# Editing a minibinder against a nuclear transport factor 2 family protein

The target, a nuclear transport factor 2 family protein from Sphingobacteriales: MKINNLIIITMAAALSACIKTDNRGAANTAAAKSMFEAFNRHDWKAMANHYADTASFLDPSFGPQYVKKTRAETAEKYTAMQQMFADIKDDIDAIHASGDVVVVEFTSSGTPQGGQKWHLPICSVLTFNKDGKIIKDATYYDNE

The starting binder, 72 residues long: MEEEFFKELARNSKNTEALLEFVRELHRIMFRKARKILREAEEKGEEVDIEKILEVDDRYEEYVKNFLKIQQ

Folding the sequences together gives this model.
């Protein structure tokens, strides 16, 4: 697939250019993957620790504006979501990074009690600070 | 269906029907814009232009600001 070819070519040809821009991109990509792994273990404290002490969130469930939430508030949200969907899971489909920003395409899924498993494609735009913590998380999806 | 999940979340808020429809429709539009950028890069075999994705976020904030002014 195209990704494999780009990775090979990029390593060989773009090393000097990538050193100036991709050191943070690679680290931020690894941090994002680790956050999704914590999410999928339902380790909400570990997942929330990938965010700064207070981060700004954009999500339809919070209304139209960015809302500031602490790590504790973020963990509480997903604790509550787990009560509704005990098998909630976010599977990464693609991940793209440049500098401070990581864009994650993923499919969220869960099963309501007595209902059918749902799948929701999501695009999240994550902005990292220099300590490798997420300070801004904009989540977009099309629910019809 | 995912719709029941979002309806339940909205029922637990004090948002108006107009606000809920605005939020839902705006997020749908922004999601589709972001995916179009991602798919175009994939089709051309190019890296994703993250700056174009950040413009989606900027446009979102502009729409929200204008909507809230009208509601006042």
């Amino acid at each position: 697939m195209k990704i494999n070819n780009l990775i090979i070519i990029t390593m060989a040809a773009a090393l000097s250019a990538c050193i100036k821009t991709d050191n943070r991109g690679a680290a931020n990509t690894a941090a994002a993957k680790s956050m999704f792994e914590a999410f999928n273990r339902h380790d909400w404290k570990a997942m929330a620790n990938h965010y700064a002490d207070t981060a700004s969130f954009l999500d339809p469930s919070f209304g139209p504006q960015y809302v500031k939430k602490t790590r504790a508030e973020t963990a509480e949200k997903y604790t509550a979501m787990q009560q509704m969907f005990a098998d909630i899971k976010d599977d990464i489909d693609a991940i793209h990074a440049s500098g401070d920003v990581v864009v994650v395409e993923f499919t969220s899924s869960g099963t309501p009690q007595g209902g059918q498993k749902w799948h929701l494609p999501i695009c999240s735009v994550l902005t990292f600070n220099k300590d490798g913590k997420i300070i801004k998380d904009a989540t977009y999806y099309d629910n019809e | 269906m995912e719709e029941e999940f979002f309806k339940e979340l909205a029922r637990n808020s004090k948002n108006t029907e107009a606000l809920l429809e605005f939020v839902r429709e705006l997020h749908r539009i922004m999601f589709r814009k972001a995916r179009k950028i991602l798919r175009e890069a994939e089709e051309k075999g190019e890296e994703v232009d993250i700056e174009k994705i950040l413009e989606v976020d900027d446009r979102y904030e502009e729409y929200v600001k204008n909507f809230l002014k009208i509601q006042q």

Two binder helices lie across the target's strands, including Val101, Val103, Cys123, Val125 and Tyr140. Flanking these are the target's Pro60–Tyr66 stretch and acidic Glu105, Asp142 and Glu144.

All structures here are models, and each verdict on binding comes from computation, not experiment. Every round edits the template, the best design so far, and is ranked against it.

## Round 1: Asn15Leu + Phe31Tyr + Val64Ala

In the binder, Asn15 has no steady contact, Val64 touches target Pro64, and Phe31 lies against target Pro121–Cys123 and Tyr140–Asp142. The variant ranks far lower. Tyr31 and Ala64 keep those partners and Leu15 reaches target Gly63, so the contacts leave the drop unexplained.

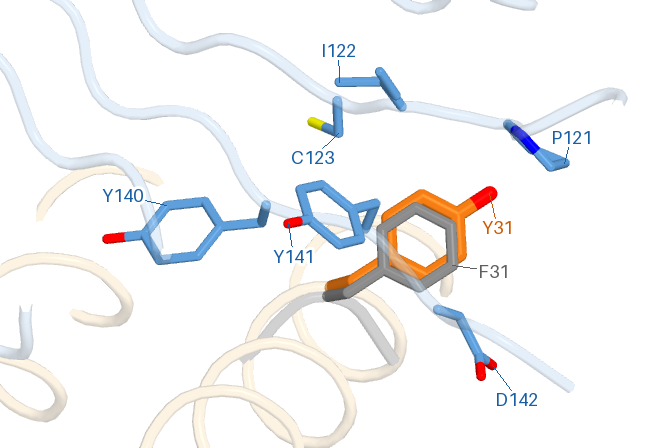
Phe31Tyr beside target Pro121–Cys123 and Tyr140–Asp142, with the old side chain gray, the new orange and target residues blue. Each close-up shows one of several predicted models, with close polar atoms joined by dashes; the description keeps to bonds found in a majority of the models.

## Round 2: Glu3Asp + Phe31Arg + Glu42Lys

Of these binder residues, only Phe31 steadily touches the target. This design ranks far lower, and its position on the target becomes uncertain. Putting a flexible, charged chain on a largely nonpolar patch suited to a ring is a plausible cause.

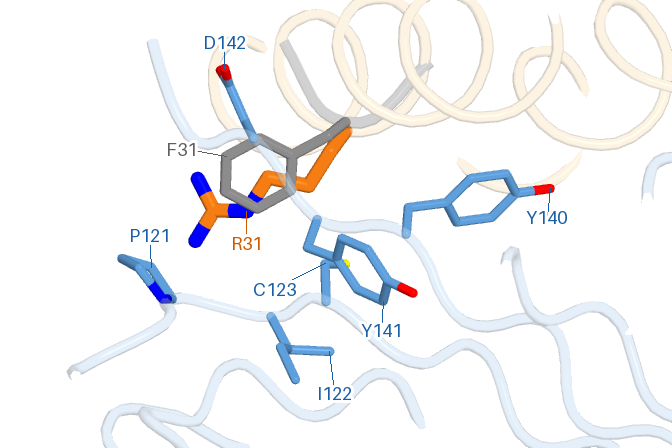
Phe31Arg with target Pro121–Cys123 and Tyr140–Asp142.

## Round 3: Glu47Ser + Ile53Thr

The binder's loop residue Glu47 has no regular partner, while Ile53, on helix 2, rests on target Val103 and Val125. The ranking falls steeply. No reliable binding arrangement emerges, perhaps because small, polar threonine covers the valines poorly.

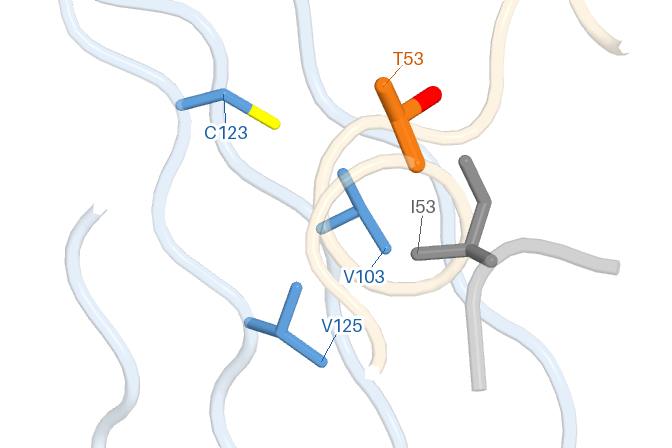
Ile53Thr, overlaid on the earlier pose, with target Val103, Cys123 and Val125.

## Round 4: Phe6Trp

Binder Phe6, early in helix 1, makes no lasting target contact. Tryptophan ranks lower. The larger ring reaches target Gly63 and Pro64, so added contact is no guarantee of improvement; the cause is unclear.

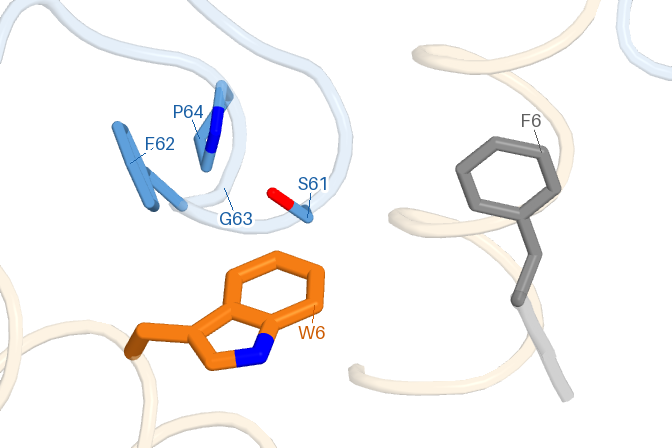
Phe6Trp near target Ser61–Pro64, with the old binder overlaid on the new pose.

## Round 5: Val23Thr + Leu38Asn

Binder Val23 meets target Pro60, Gly63 and Pro64, and Leu38 meets target His96 and Glu105. Together the edits rank far lower. Thr23 loses Pro64, while Asn38 hydrogen-bonds to Glu105 but leaves His96. The new bond may not repay the lost nonpolar contact.

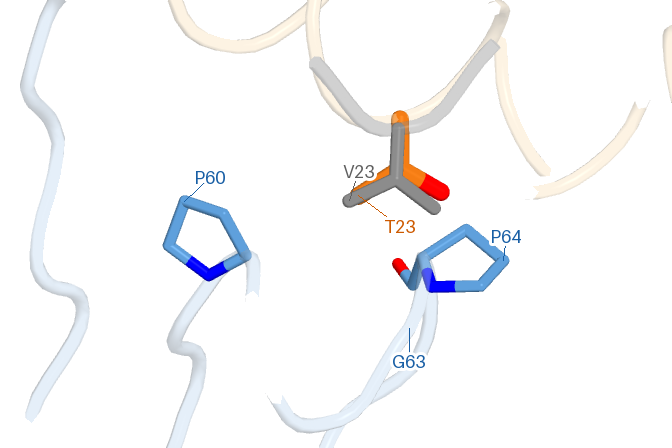
Val23Thr with target Pro60, Gly63 and Pro64.

## Round 6: Leu9Lys + Met30Lys

Binder Leu9 lacks a steady target partner, and Met30 leans on target Tyr140. The pair ranks far lower. Lys30 still touches Tyr140, but binder Asp57 and Tyr60 stop packing against it. A charge here may disturb the cluster around that ring, though Lys9 could also weaken the binder's fold.

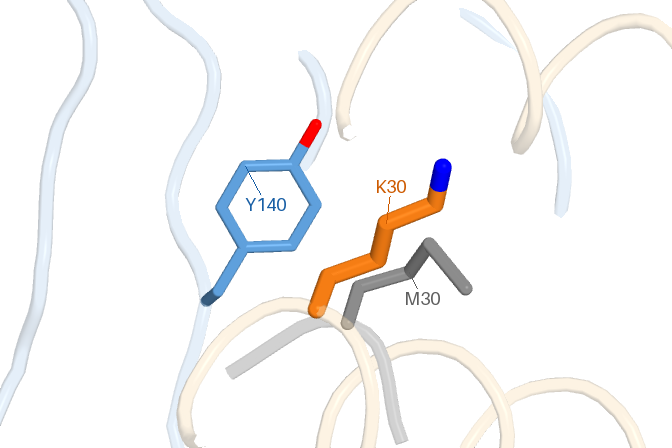
Met30Lys beside target Tyr140.

## Round 7: Val23Thr + Arg24Lys + Phe31Tyr

Binder Val23 sits against target Pro60, Gly63 and Pro64, Arg24 has no firm contact, and Phe31 covers target Pro121–Cys123 and Tyr140–Asp142. This combination ranks higher and becomes the template.

Thr23 and Tyr31, close in shape to their predecessors, keep those partners. Lys24 grazes target Asn143, and binder Phe22 gains target Pro64. No single edit can take the credit, but the losses in rounds 1 and 5 now seem to depend on the accompanying edits.

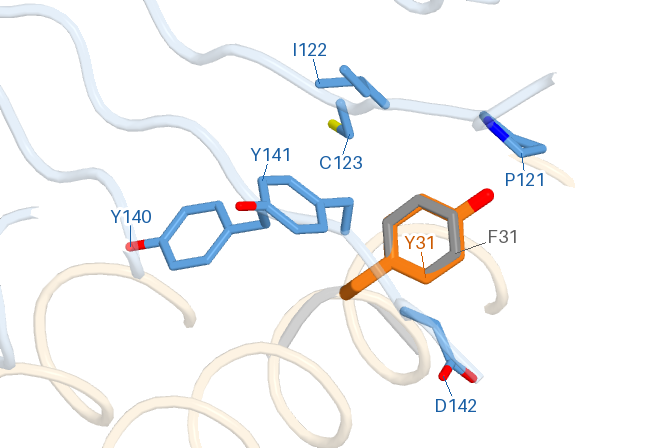
Phe31Tyr against target Pro121–Cys123 and Tyr140–Asp142.

## Round 8: Arg35Lys

Binder Arg35, on helix 1, has no consistent target partner. Lysine ranks about level, so the template stands. It forms a salt bridge with target Glu105, which may add little because binder Arg39 already pairs there.

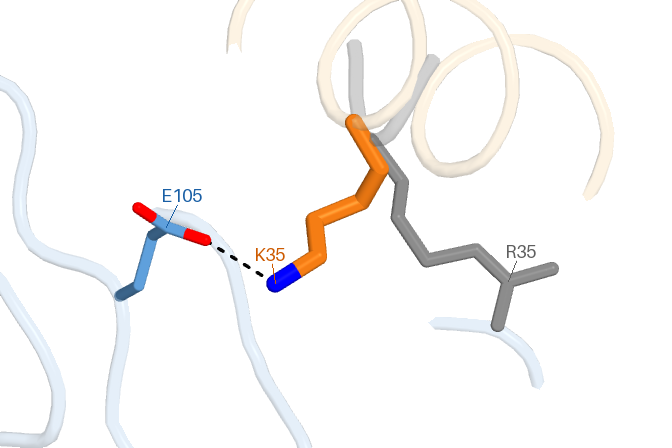
Arg35Lys with target Glu105.

## Round 9: Leu19Ser + His27Ala

Binder Leu19 touches target Pro64. His27 lies against target Leu58–Pro60 and Tyr140 and hydrogen-bonds to the backbone of target Thr139. The design ranks lower. Ser19 loses its contact and Ala27 keeps only Pro60, suggesting that the shorter side chains leave this region underfilled.

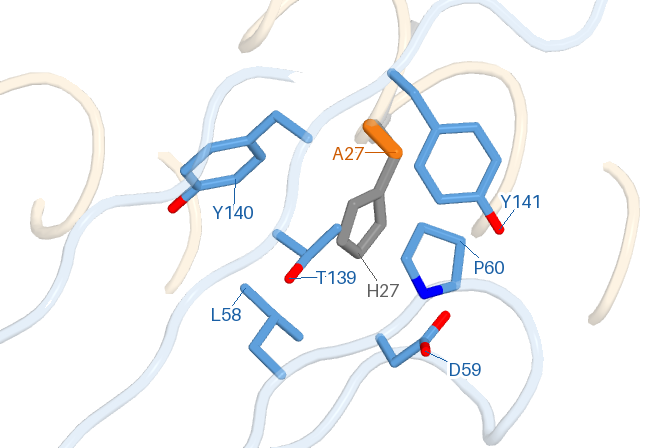
His27Ala with target Leu58–Pro60 and Thr139–Tyr141.

## Round 10: Ala34Ile

Binder Ala34 only brushes target Cys123. Isoleucine ranks higher and is carried forward. It contacts both Cys123 and target Tyr140, so a longer side chain probably fills space that alanine leaves open.

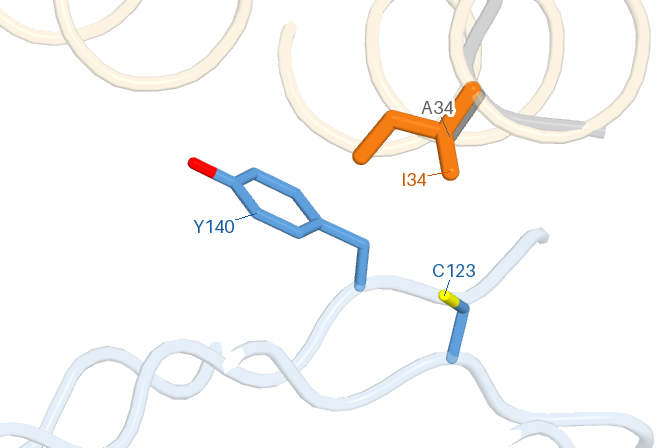
Ala34Ile beside target Cys123 and Tyr140.

## Round 11: Phe22Tyr + His27Val + Tyr31Ile

Binder Phe22 touches target Pro64, His27 bridges target Leu58–Pro60, Thr139 and Tyr140, and Tyr31 covers target Ile122, Cys123 and Tyr140–Asp142. The result ranks far lower. Tyr22 leaves Pro64, Val27 gives up Leu58, Asp59 and the hydrogen bond, and Ile31 loses Ile122 and Asp142. As in round 2, removing the ring at 31 is a suspect, though not an isolated one.

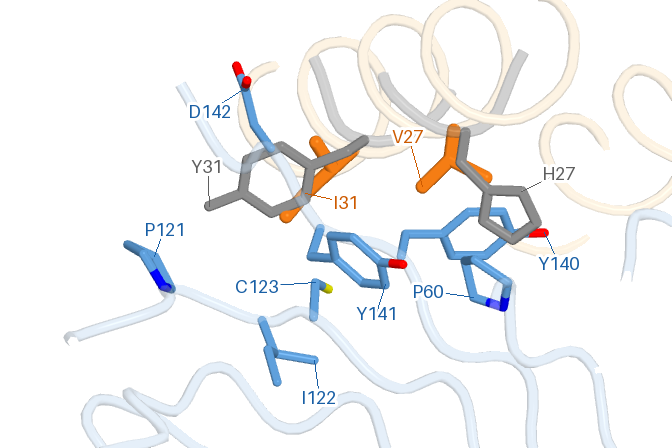
Tyr31Ile and His27Val with target Pro60, Pro121–Cys123 and Tyr140–Asp142.

## Round 12: His27Phe + Ile50Leu + Tyr60Phe

Binder His27 and Tyr60 hydrogen-bond to the target backbone at Thr139 and Pro64, respectively. Ile50 sits among target His96, Ser98, Val101 and Val103. These edits rank lower. Both phenylalanines keep their predecessors' nonpolar contacts but cannot make those bonds, and Leu50 trades Val101 for target Ala97. Any of these changes could contribute.

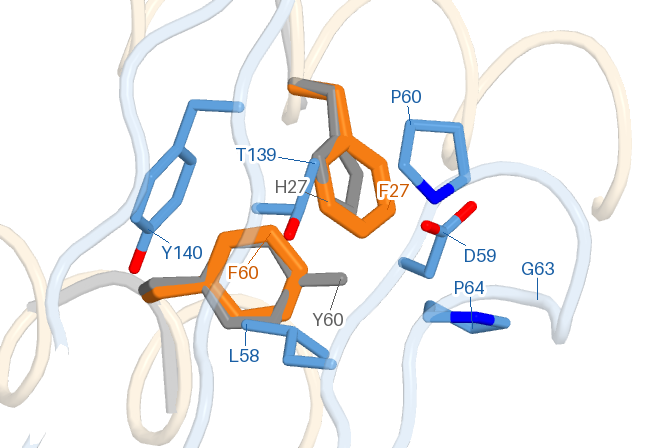
His27Phe and Tyr60Phe with target Leu58–Pro60, Pro64, Thr139 and Tyr140.

## Round 13: Ile50Leu

This round changes only binder Ile50, lodged among target His96, Ser98, Val101 and Val103. Leucine alone ranks lower. It again gains target Ala97 and loses Val101, suggesting that shape matters even at equal size. It could therefore account for round 12 without the lost hydrogen bonds.

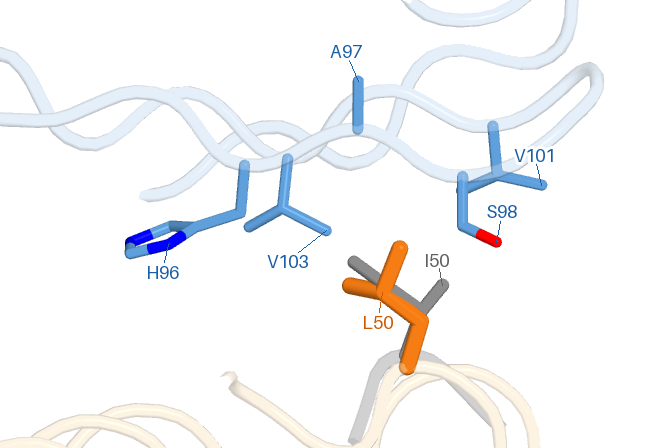
Ile50Leu with target His96–Ser98, Val101 and Val103.

## Round 14: Arg28Asn + Leu68Ala

Binder Arg28 forms salt bridges with target Asp142 and Glu144, while Leu68 touches target Gln65. The ranking hardly moves, and the template stays. Ala68 loses its contact, and Asn28 hydrogen-bonds to target Asn143 and Glu144. Neutral polar contacts can apparently replace charge pairs on this loop.

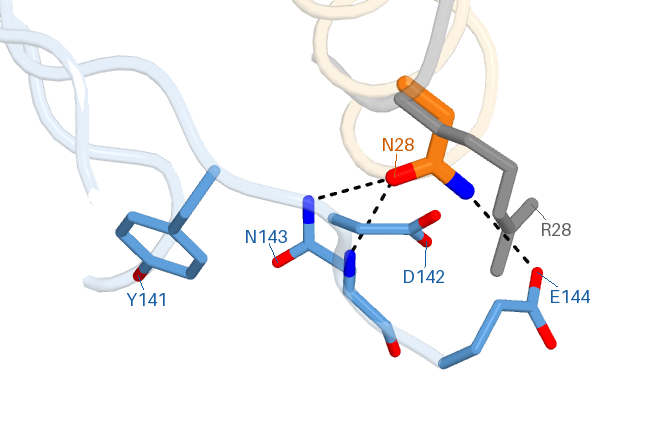
Arg28Asn beside target Tyr141–Glu144.

## Round 15: His27Ile + Ile50Tyr + Glu61Ile

Binder His27 hydrogen-bonds to target Thr139, Ile50 contacts target His96, Ser98, Val101 and Val103, and Glu61 touches target Tyr66 and pairs with target Lys136. The variant ranks about equal and is not kept.

Ile27 loses the hydrogen bond but touches target Pro60, Tyr140 and Tyr141, and Ile61 retains only Tyr66. Tyr50 leaves Val103 but, unlike leucine, holds Val101 and hydrogen-bonds to the backbone of target Ala97. Gains and losses may cancel.

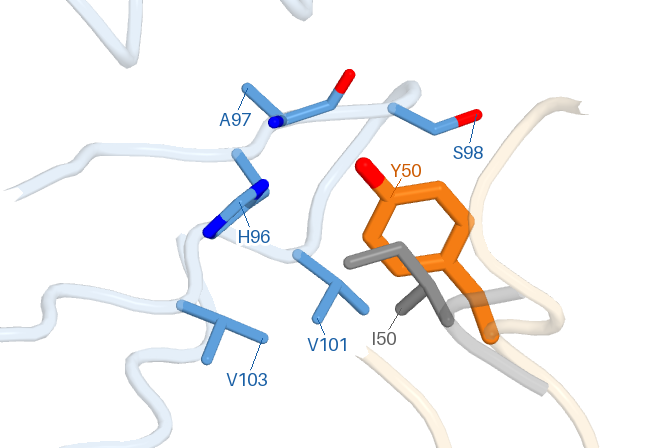
Ile50Tyr with target His96–Ser98, Val101 and Val103.

## Round 16: Lys24Arg + Asp57Met

Binder Lys24 skims target Asn143. Asp57 hydrogen-bonds to target Tyr66 and Tyr140 and pairs with target Lys136. The rank is essentially unchanged, as is the template. Arg24 has no steady contact, while Met57 settles against target Val125 and Tyr140, perhaps replacing the polar bonds with equally useful packing.

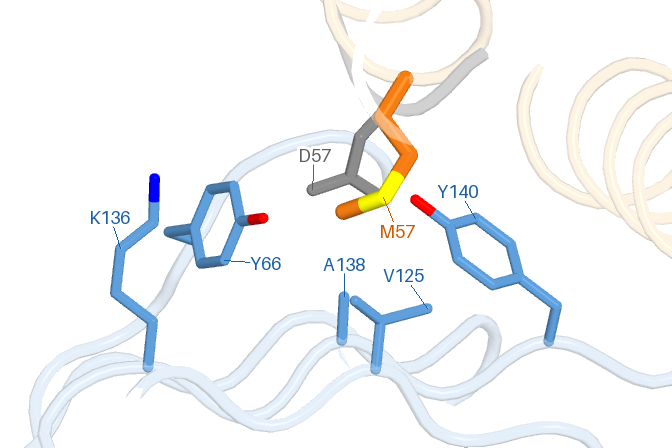
Asp57Met with target Tyr66, Val125, Lys136 and Tyr140.

## Round 17: Ile34Lys + Arg35Lys

Binder Ile34 contacts target Cys123 and Tyr140, while Arg35 still lacks a steady partner. The pair ranks higher and becomes the template. Lys34 keeps both contacts and adds target Val125, and Lys35 forms a salt bridge with target Glu105. Since Arg35Lys alone was neutral on an earlier template, the reach of Lys34's hydrocarbon stem is the likelier cause, although that edit was not tested alone.

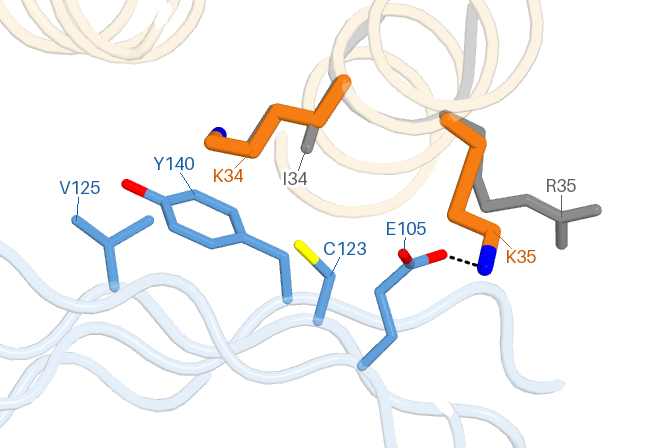
Ile34Lys and Arg35Lys with target Glu105, Cys123, Val125 and Tyr140.

## The final design

The best design overall comes from round 17: MEEEFFKELARNSKNTEALLEFTKELHRIMYRKKKKILREAEEKGEEVDIEKILEVDDRYEEYVKNFLKIQQ

It carries Val23Thr, Arg24Lys, Phe31Tyr, Ala34Lys and Arg35Lys, and ranks far higher than the start, with a confidently predicted interface.

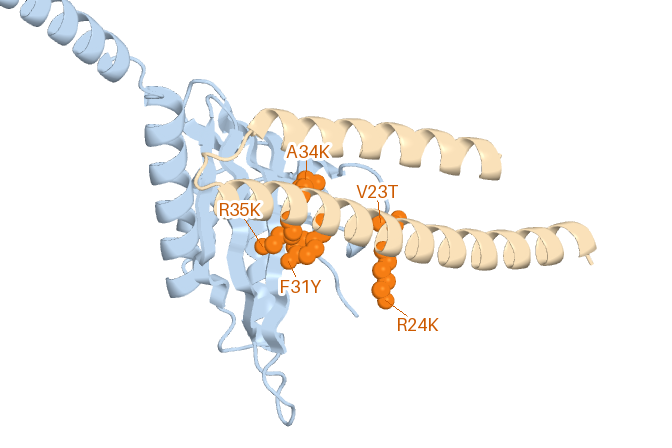
The final complex, with the target pale blue, the binder pale orange and side chains that differ from the start as orange spheres.

## What this target wants from a binder

The predictions favor close packing around target Cys123 and Tyr140, using an aromatic ring at binder position 31, methionine at 30 and a side chain longer than alanine at 34. They also favor keeping binder Ile50 and Ile53 by the target's strand valines, Leu38 by target His96, and a substantial side chain at binder position 27 by target Pro60. Binder Leu19, Phe22, Thr23, Tyr60 and Val64 surround target Pro64.

Charge pairs look more negotiable: binder positions 28, 57 and 61 lose theirs in designs that hold their rank.

The predictions argue against leucine at binder position 50 and tryptophan at 6. With less certainty, since the edits came in groups, they discourage charge at 30 or 31 and small side chains at 19, 27, 38 or 53.